Student: The target is a bifunctional deaminase-reductase domain-containing protein from Halobacteria: MSDLILYIAASVDGFIATPDGGVEWLDEFQQESGGANSDDGGYDEFFASVDCLVMGSRTYEQVLEFGAWPYEDRPTYVLTSRELPLADDAVSLVDEEPGELVADLRANHDRIWLVGGGALARSMLRANCVDELRLHLVPVMLGSGISLFGTDEPRRDLELLETTTRGGGLVELRYRIESATGR

The starting binder is an antibody Fv: VH: QVQLVQSGAEVKKPGSSVKVSCKASGGTSSSYAFSWVRQAPGQGLEYLGEVIPFFNTANYNKKFKGRVTITADKSTSTAYMELSSLRSEDTAVYYCARGNPEEKYSYFGYAYWGQGTMVTVSS VL: DVVMTQSPLSLPVTLGQPASISCRSSQSKDEEYLGLFLNWFQQRPGQSPRRLIYKGSNRASGVPDRFSGSGSGTDFTLKISRVEAEDVGVYYCMQSLEKPPTFGQGTKLEIK

The two are predicted to dock like this:
């Protein structure tokens, strides 16, 4: 069984970044929590379980800013029509419809991480491709920003799989997206 | 506004190890790499490796394979570089460097530099 | 590894005169992107390196406008329009497009 998993952090009011694309509020939360939120929010366990990554071009450009490649040898597919530098041998630039790419990847991969951003996530949801949502709610209301979910998203019913409270008021929510079970 | 403060100078014997720290303050991000660069006396700059604290994954210059270990502690915004099996040619100033998290899409990780740590290896 | 070759390695300059330092990459692929990862640093005597130019031509904050970077493909240039006494030091180019990041040998600028 092949799953496309959206693993992402958001403010309580549904934003993944400030209007200018900044994530300083995540760093501020980490610092203000001190040692109470010292774990990685389950990231190491999650990353160990995935066998490839899919991301949009803006998200890839943010990864280039890290100064190093963070995803080891995991095959990584960047949806873009632009020519962008390859940060690692694992990176492939692909110019396909999001649903077509995911269909191809399911043939060879069991757990596919949909890294982001918001536009690609919304596109994959509209294509009925996303099987699981792993949402990390940071205890902040940003008030504005780049939304995880758009205003014209199709309705999707969710099945709760697990909730986990973390230090500092962070809540991890895991949902199965019901329409994705039919693929 | 980002400042990188490194640990003090060290004198070491051949065959031993050294661990240099680099603490970041002012506008830090766990998603940005700490990079390590050294400069032997009268010589140029040489990349050693890097770590992104959030991912706790390090990359190394293959030239130092097996002798360099780079780690980070994201709760204290501190990176560490440990060089083992020291030789006299490892005598150098060791620098840490980081990108500027406020310079989005700059593709640049060497905006800020530490003051350097002199490591002297002599018998 | 990508070799970054600077020229000249020693640059005596009269105060108030221009200076020019070239940097050539041995890179044979993806050179159209090299500018995005091409950087210039200044190291004054006894100090840490200081960022001057990033992305080939962008001046870092606090860098005087007498410094400029240009170039494309595998060939890049740092120019100082009027050299001042405080410009004494060693200048390095660096590429971070291909692993590992590599620096040029350095150009020592001196007032003659």
């Amino acid at each position: 069984m092949s799953d496309l998993i959206l693993y992402i952090a958001a403010s309580v009011d549904g934003f993944i970044a400030t209007p200018d694309g900044g994530v300083e509020w995540l760093d501020e939360f980490q610092q203000e929590s001190g040692g109470a939120n010292s774990d990685d929010g389950g990231y190491d366990e999650f990353f160990a379980s995935v066998d490839c990554l899919v991301m949009g071009s803006r998200t890839y450009e943010q990864v280039l800013e890290f100064g190093a490649w963070p995803y080891e040898d995991r095959p990584t597919y960047v949806l873009t029509s632009r020519e962008l530098p390859l940060a690692d041998d694992a990176v492939s630039l692909v110019d396909e419809e999001p649903g077509e790419l995911v269909a191809d990847l399911r043939a060879n991969h069991d757990r596919i991480w949909l890294v982001g951003g918001g536009a690609l996530a919304r596109s994959m949801l509209r294509a009925n491709c996303v099987d699981e949502l792993r949402l990390h709610l940071v205890p902040v209301m940003l008030g504005s920003g780049i939304s995880l979910f758009g205003t014209d998203e199709p309705r999707r019913d969710l099945e709760l799989l697990e909730t986990t409270t973390r230090g500092g008021g962070l809540v991890e929510l895991r949902y199965r997206i019901e329409s994705a079970t039919g693929r | 506004q980002v400042q990188l403060v490194q640990s003090g100078a060290e004198v070491k014997k051949p065959g031993s190890s050294v661990k240099v720290s680099c603490k970041a303050s002012g506008g830090t991000s766990s998603s940005y790499a700490f990079s390590w660069v050294r400069q032997a006396p009268g010589q140029g700059l040489e990349y050693l490796g890097e770590v992104i604290p959030f991912f706790n994954t390090a990359n190394y210059n293959k030239k130092f394979k097996g002798r360099v270990t780079i780690t980070a502690d994201k709760s204290t915004s501190t990176a560490y570089m440990e060089l083992s099996s020291l030789r006299s040619e490892d005598t150098a100033v060791y620098y840490c460097a980081r990108g500027n998290p406020e310079e989005k899409y700059s593709y640049f990780g060497y905006a800020y530099w530490g003051q350097g740590t002199m490591v002297t290896v002599s018998s | 590894d990508v070799v970054m070759t600077q020229s000249p390695l020693s640059l005596p300059v009269t105060l108030g005169q221009p200076a020019s330092i070239s940097c050539r990459s041995s890179q044979s692929k993806d050179e159209e992107y090299l500018g995005l990862f091409l950087n210039w640093f200044q190291q004054r005597p006894g100090q840490s390196p200081r960022r001057l130019i990033y992305k080939g031509s962008n001046r870092a904050s606090g860098v005087p406008d007498r410094f400029s970077g240009s170039g494309s493909g595998t060939d890049f240039t740092l120019k100082i329009s009027r050299v001042e006494a405080e410009d004494v030091g060693v200048y390095y180019c660096m590429q971070s497009l291909e692993k590992p990041p590599t620096f040029g040998q350095g150009t020592k600028l001196e007032i003659k």

How does it sit on the target?

Tutor: Every structure and binding effect described here comes from a prediction model, not from an experiment. Binder residues carry HC or LC for the heavy or light chain, unprefixed residues are the target's, and numbering is sequential along each chain.

The heavy chain gathers around a helix ending at F66 and the loop after it. HC A33 forms a backbone-to-backbone hydrogen bond with F66, HC I52 and HC F55 lie against F66 and P70, and CDR-H3 hydrogen-bonds to E65. The light chain meets another loop, around P85.

Student: HC E50 rests against A68, and HC S106 has a backbone hydrogen bond to E65. Do HC E50→Y and HC S106→R make a better or a worse binder?

Tutor: A worse one, by prediction, so the start remains the current lead. No reliable pose emerges. The larger side chains may crowd the interface, but neither can be blamed alone.

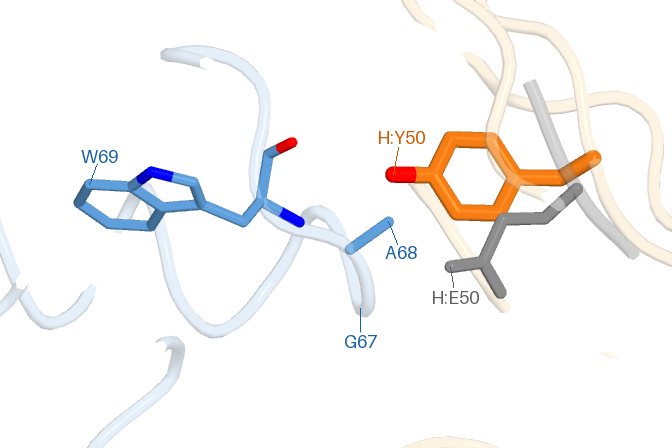
HC E50→Y near target G67, A68 and W69, with the old side chain gray, the new one orange and target residues blue. The close-ups each come from a single predicted structure, whose polar contacts are dashed; the text counts only contacts that most of the models share.

Student: HC S31, in CDR-H1, touches F66. Does the HC S31→F design hold the target more tightly?

Tutor: Seemingly yes, with a large predicted gain, and it becomes the current lead. The ring reaches V23, L26 and D27 as well as F66, although HC S106 loses its backbone bond to E65. Phenylalanine probably buries a hydrophobic patch that serine is too small and polar to cover.

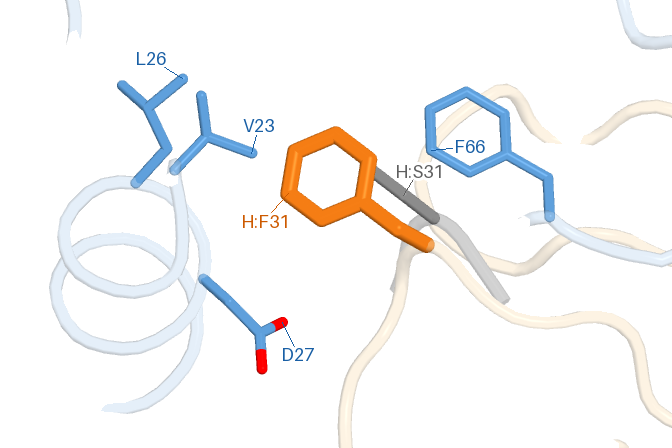
HC S31→F with target V23, L26, D27 and F66.

Student: LC L36, in CDR-L1, has no steady target contact. Rate LC L36→M as positive, negative or null for affinity.

Tutor: Null, most likely, in the model, so it is not kept. Methionine finds no lasting partner either, which presumably explains why this hydrophobic swap matters little.

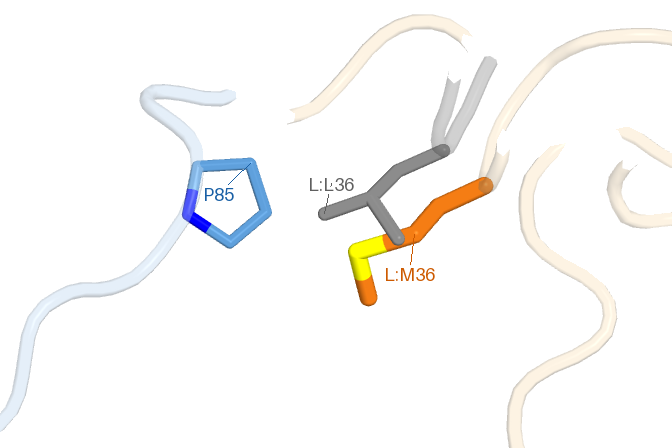
LC L36→M with target P85.

Student: HC S30 hydrogen-bonds to D27, and HC Y32 lies against E65 and F66. Is the binder better or worse with HC S30→R and HC Y32→P?

Tutor: Far worse, as computed, and both are dropped. The pose is uncertain, but arginine may disrupt serine's short-range bonds, while proline could distort the backbone between HC F31 and HC A33.

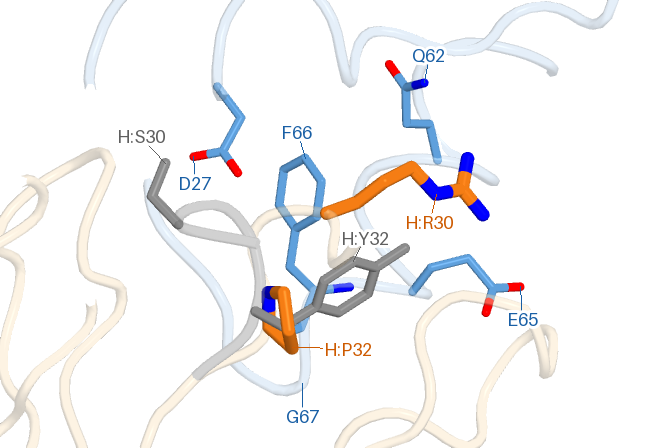
HC S30→R and HC Y32→P with target D27, E65 and F66.

Student: HC I52 contacts F66, A68 and P70, while HC F108, in CDR-H3, covers G67 and A68. Do HC I52→N and HC F108→G tighten the grip?

Tutor: Seemingly not; the predicted grip stays similar, and the current lead stands. HC N52 hydrogen-bonds to the G67 backbone, HC E50 and HC T57 to the A68 backbone, and HC Y107 to E61. HC G108 makes no steady contact, and HC F55 leaves F66. The new polar bonds may offset the lost packing.

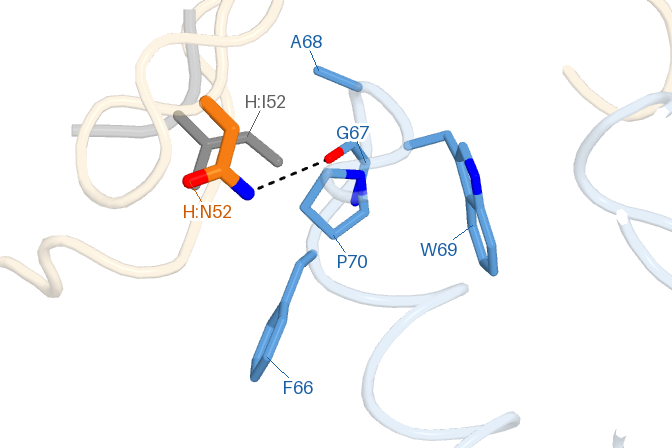
HC I52→N beside target F66, G67, A68 and P70.

Student: HC F54 has no stable contact, and HC Y107 leans on L64 and P85. How would you rate HC F54→S with HC Y107→K?

Tutor: Negative for predicted affinity, so neither stays. HC S54 remains unengaged, and the lysine runs along L64 through G67. HC F31 loses V23 and HC F108 loses A68, suggesting that removing these rings unsettles packing elsewhere.

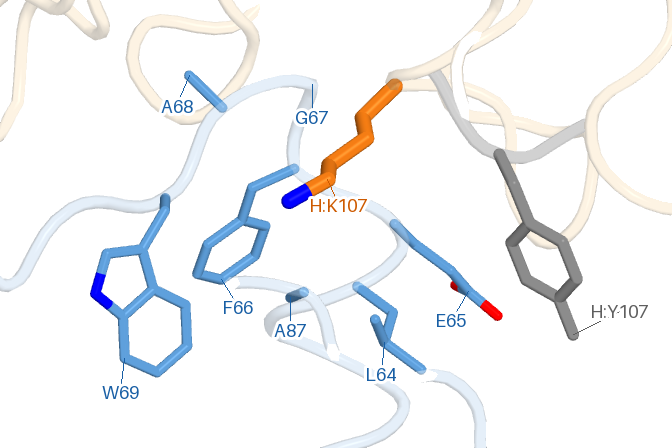
HC Y107→K with target L64, E65, F66 and G67.

Student: HC T28, in CDR-H1, only grazes D27 and Q31. Does HC T28→H make the binder better or worse?

Tutor: Neither; it is predicted to stay comparable, and threonine remains. Histidine brushes the same residues, so this position is probably too peripheral to matter much.

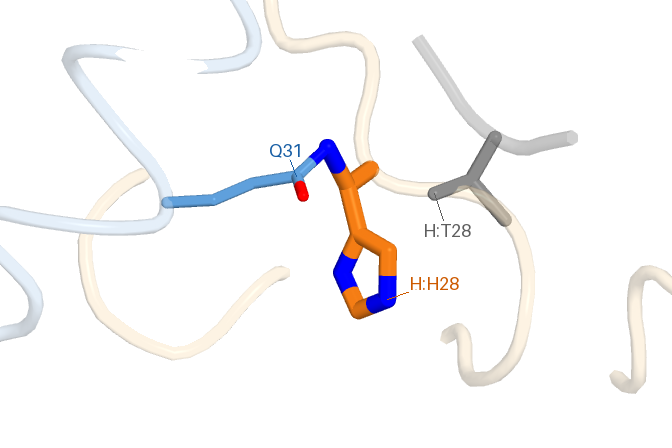
HC T28→H near target Q31.

Student: HC Y32 touches E65 and F66, and HC F55, in CDR-H2, nestles among Y43, F66, P70 and Y71. Does a design with HC Y32→F and HC F55→R hold on more tightly?

Tutor: Seemingly not; its modelled grip is similar, and it is set aside. HC F32 keeps the tyrosine's partners, but HC R55 retains only Y43, and LC Y33 loses L84. The contacts don't explain why those losses cost so little.

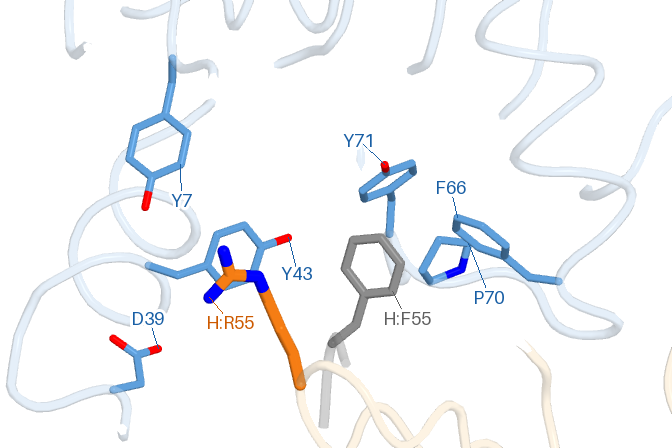
HC F55→R with target Y43, F66, P70 and Y71.

Student: LC F37 sits against P85. Is LC F37→V positive, negative or null?

Tutor: Most likely null for computed affinity, leaving the current lead unchanged. The shorter valine has no steady contact, which suggests that this ring's packing contributes little.

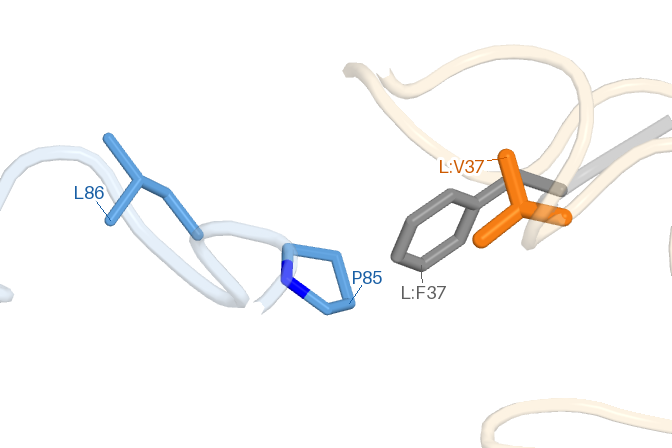
LC F37→V near target P85 and L86.

Student: HC F31 covers V23, L26, D27 and F66, while HC A33 bonds to the F66 backbone and touches G67. How do you assess HC F31→L with HC A33→G?

Tutor: A far worse binder is predicted, so both are discarded. There is no dependable pose. Leucine may fill the patch less fully, and glycine may loosen the backbone that pairs with F66.

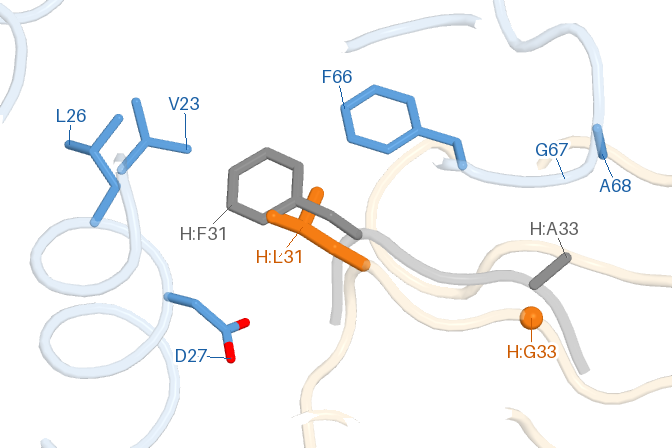
HC F31→L and HC A33→G with target V23, L26, F66 and G67.

Student: HC S29 now just skims D27, and HC F55 meets Y43, F66, P70 and Y71. Do HC S29→Y and HC F55→V strengthen the hold?

Tutor: Seemingly not; the predicted grip loosens greatly, and neither is kept. The model cannot place this design confidently. Tyrosine may crowd CDR-H1, or valine may be too short to reach Y43, which both phenylalanine and arginine touch.

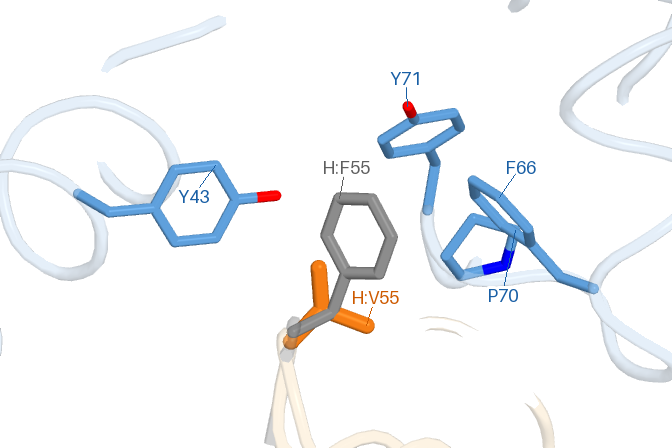
HC F55→V with target Y43, F66, P70 and Y71.

Student: In CDR-H2, HC E50 touches A68, and HC I52 touches F66, A68 and P70. Rate HC E50→F with HC I52→L.

Tutor: Negative, the model suggests, so the current lead stays. Both keep their partners, and HC S75 gains contact with G34, so the contacts don't explain the decline. Both designs with a ring at HC position 50 fare worse, though each carries another mutation.

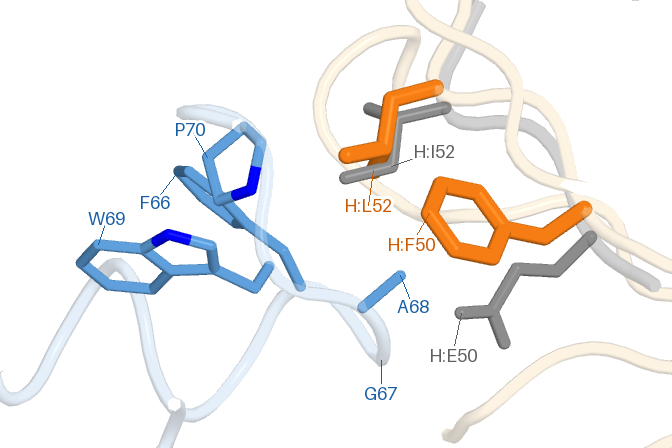
HC I52→L and HC E50→F beside target F66, A68 and P70.

Student: HC A33 pairs with the F66 backbone and lies against G67. Is the binder better or worse with HC A33→F alone?

Tutor: Far worse, by prediction, so alanine stays. No trustworthy pose results. Where two backbones approach so closely, there is probably no room for a ring.

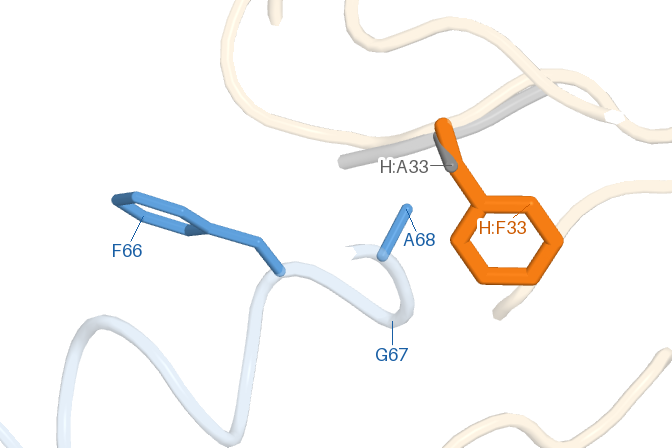
HC A33→F with target F66, G67 and A68.

Student: HC F54 lacks a steady partner, while LC K99, in CDR-L3, forms a salt bridge with D88. Do HC F54→L and LC K99→R give a tighter grip?

Tutor: Seemingly not; the computed grip is much looser, and both are dropped. The pose is unresolved, and the cause is unclear. Arginine keeps the charge but may fit differently, or HC F54 may support its own loop.

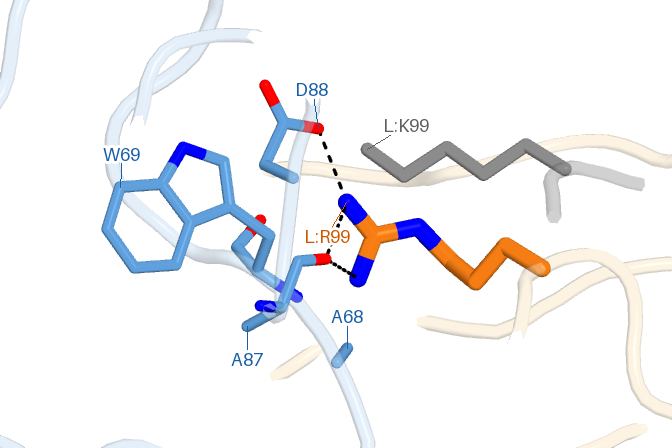
LC K99→R with target W69, A87 and D88.

Student: HC Y32 rests on E65 and F66, and HC F108 on G67 and A68. What is your rating for HC Y32→H with HC F108→G?

Tutor: Positive, most likely, for predicted affinity, and this becomes the current lead. Histidine hydrogen-bonds to the E65 backbone, HC S106 regains its backbone bond to E65, and the glycine only brushes L64 and G67. Less bulk may let the loops settle around E65. HC F108→G also appears in a design with no net gain, so neither mutation earns the credit alone.

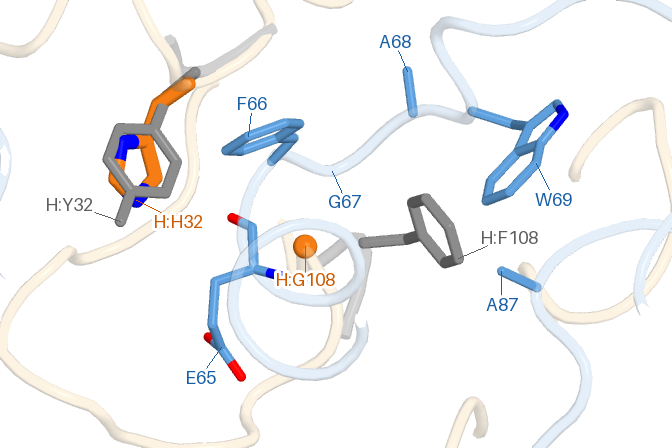
HC F108→G and HC Y32→H with target E65, F66, G67 and A68.

Student: In CDR-L1, LC D30 scarcely reaches L86, while LC Y33 contacts L84 and P85 and hydrogen-bonds to the L84 backbone. Do LC D30→Q and LC Y33→F make a better or a worse binder?

Tutor: A better one, as modelled, and it takes over as the current lead. Glutamine lies against L86 and hydrogen-bonds to its backbone. Phenylalanine gives up tyrosine's bond but spans E83, L84 and P85. A longer, neutral side chain may suit this acidic loop better than aspartate, although the two mutations' effects cannot be separated.

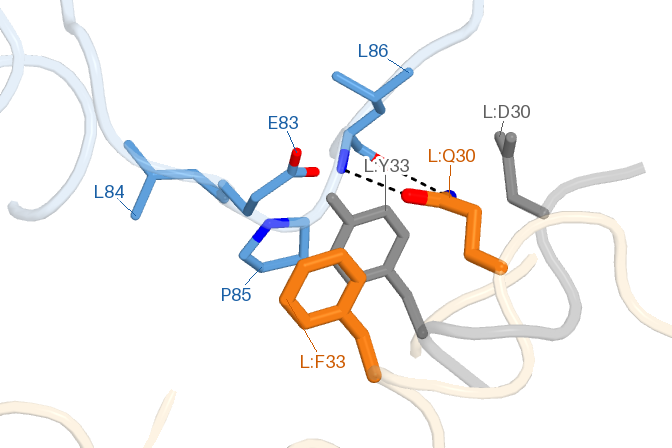
LC Y33→F and LC D30→Q along target E83, L84, P85 and L86.

Student: HC I52 still sits against F66, A68 and P70. Does the HC I52→Y design hold on more tightly?

Tutor: Seemingly not; its predicted grip loosens sharply, so isoleucine stays. Tyrosine keeps the same partners and LC K99 regains its salt bridge with D88, but HC S106 loses its bonds to E65, and HC K74 leaves Q30. The larger ring probably shifts the heavy chain out of its seat.

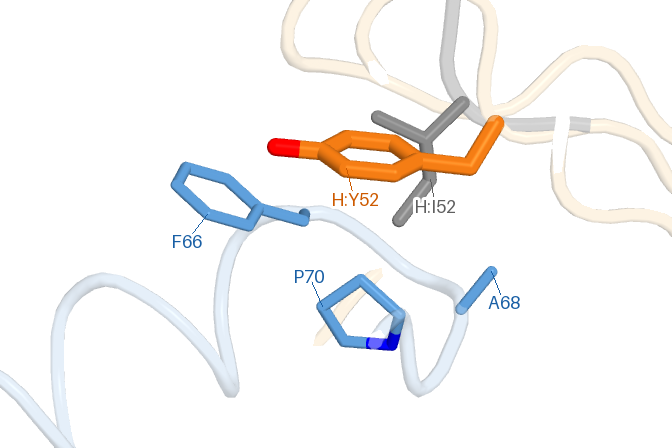
HC I52→Y with target F66, A68 and P70.

Student: Which design ranks highest overall?

Tutor: The one carrying HC S31→F, HC Y32→H, HC F108→G, LC D30→Q and LC Y33→F. It has a confidently modelled interface and is predicted to bind far better than the start: VH: QVQLVQSGAEVKKPGSSVKVSCKASGGTSSFHAFSWVRQAPGQGLEYLGEVIPFFNTANYNKKFKGRVTITADKSTSTAYMELSSLRSEDTAVYYCARGNPEEKYSYGGYAYWGQGTMVTVSS VL: DVVMTQSPLSLPVTLGQPASISCRSSQSKQEEFLGLFLNWFQQRPGQSPRRLIYKGSNRASGVPDRFSGSGSGTDFTLKISRVEAEDVGVYYCMQSLEKPPTFGQGTKLEIK

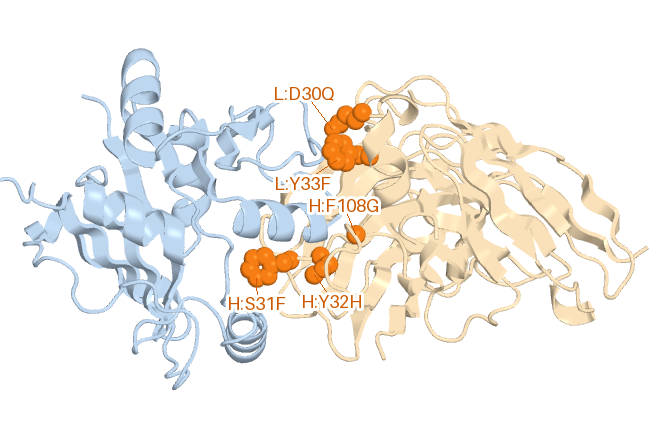
The whole final complex, with the target pale blue, the binder pale orange and side chains that differ from the start as orange spheres.

Student: What does this target want from a binder?

Tutor: The predictions most clearly favor phenylalanine at HC position 31, covering V23, L26 and F66. They also favor a small alanine at HC 33, paired with the F66 backbone, and a compact residue such as isoleucine at HC 52. Around that core, HC S29 and HC S30 hydrogen-bond to D27, CDR-H3 bonds to E65, and HC F55 reaches Y43.

Two changes are supported only as pairs: histidine at HC 32 with glycine at HC 108, and glutamine at LC 30 with phenylalanine at LC 33. Each pair offers a polar side chain to the target's backbone.

The predictions argue against large rings at HC 33 and HC 52. Less directly, since the evidence comes from paired mutations, they discourage rings at HC 50, proline at HC 32 and replacing HC F54. Added bulk appears to pay where a hydrophobic patch lies uncovered, and to cost where the binder already fits closely against the target's F66 to P70 stretch.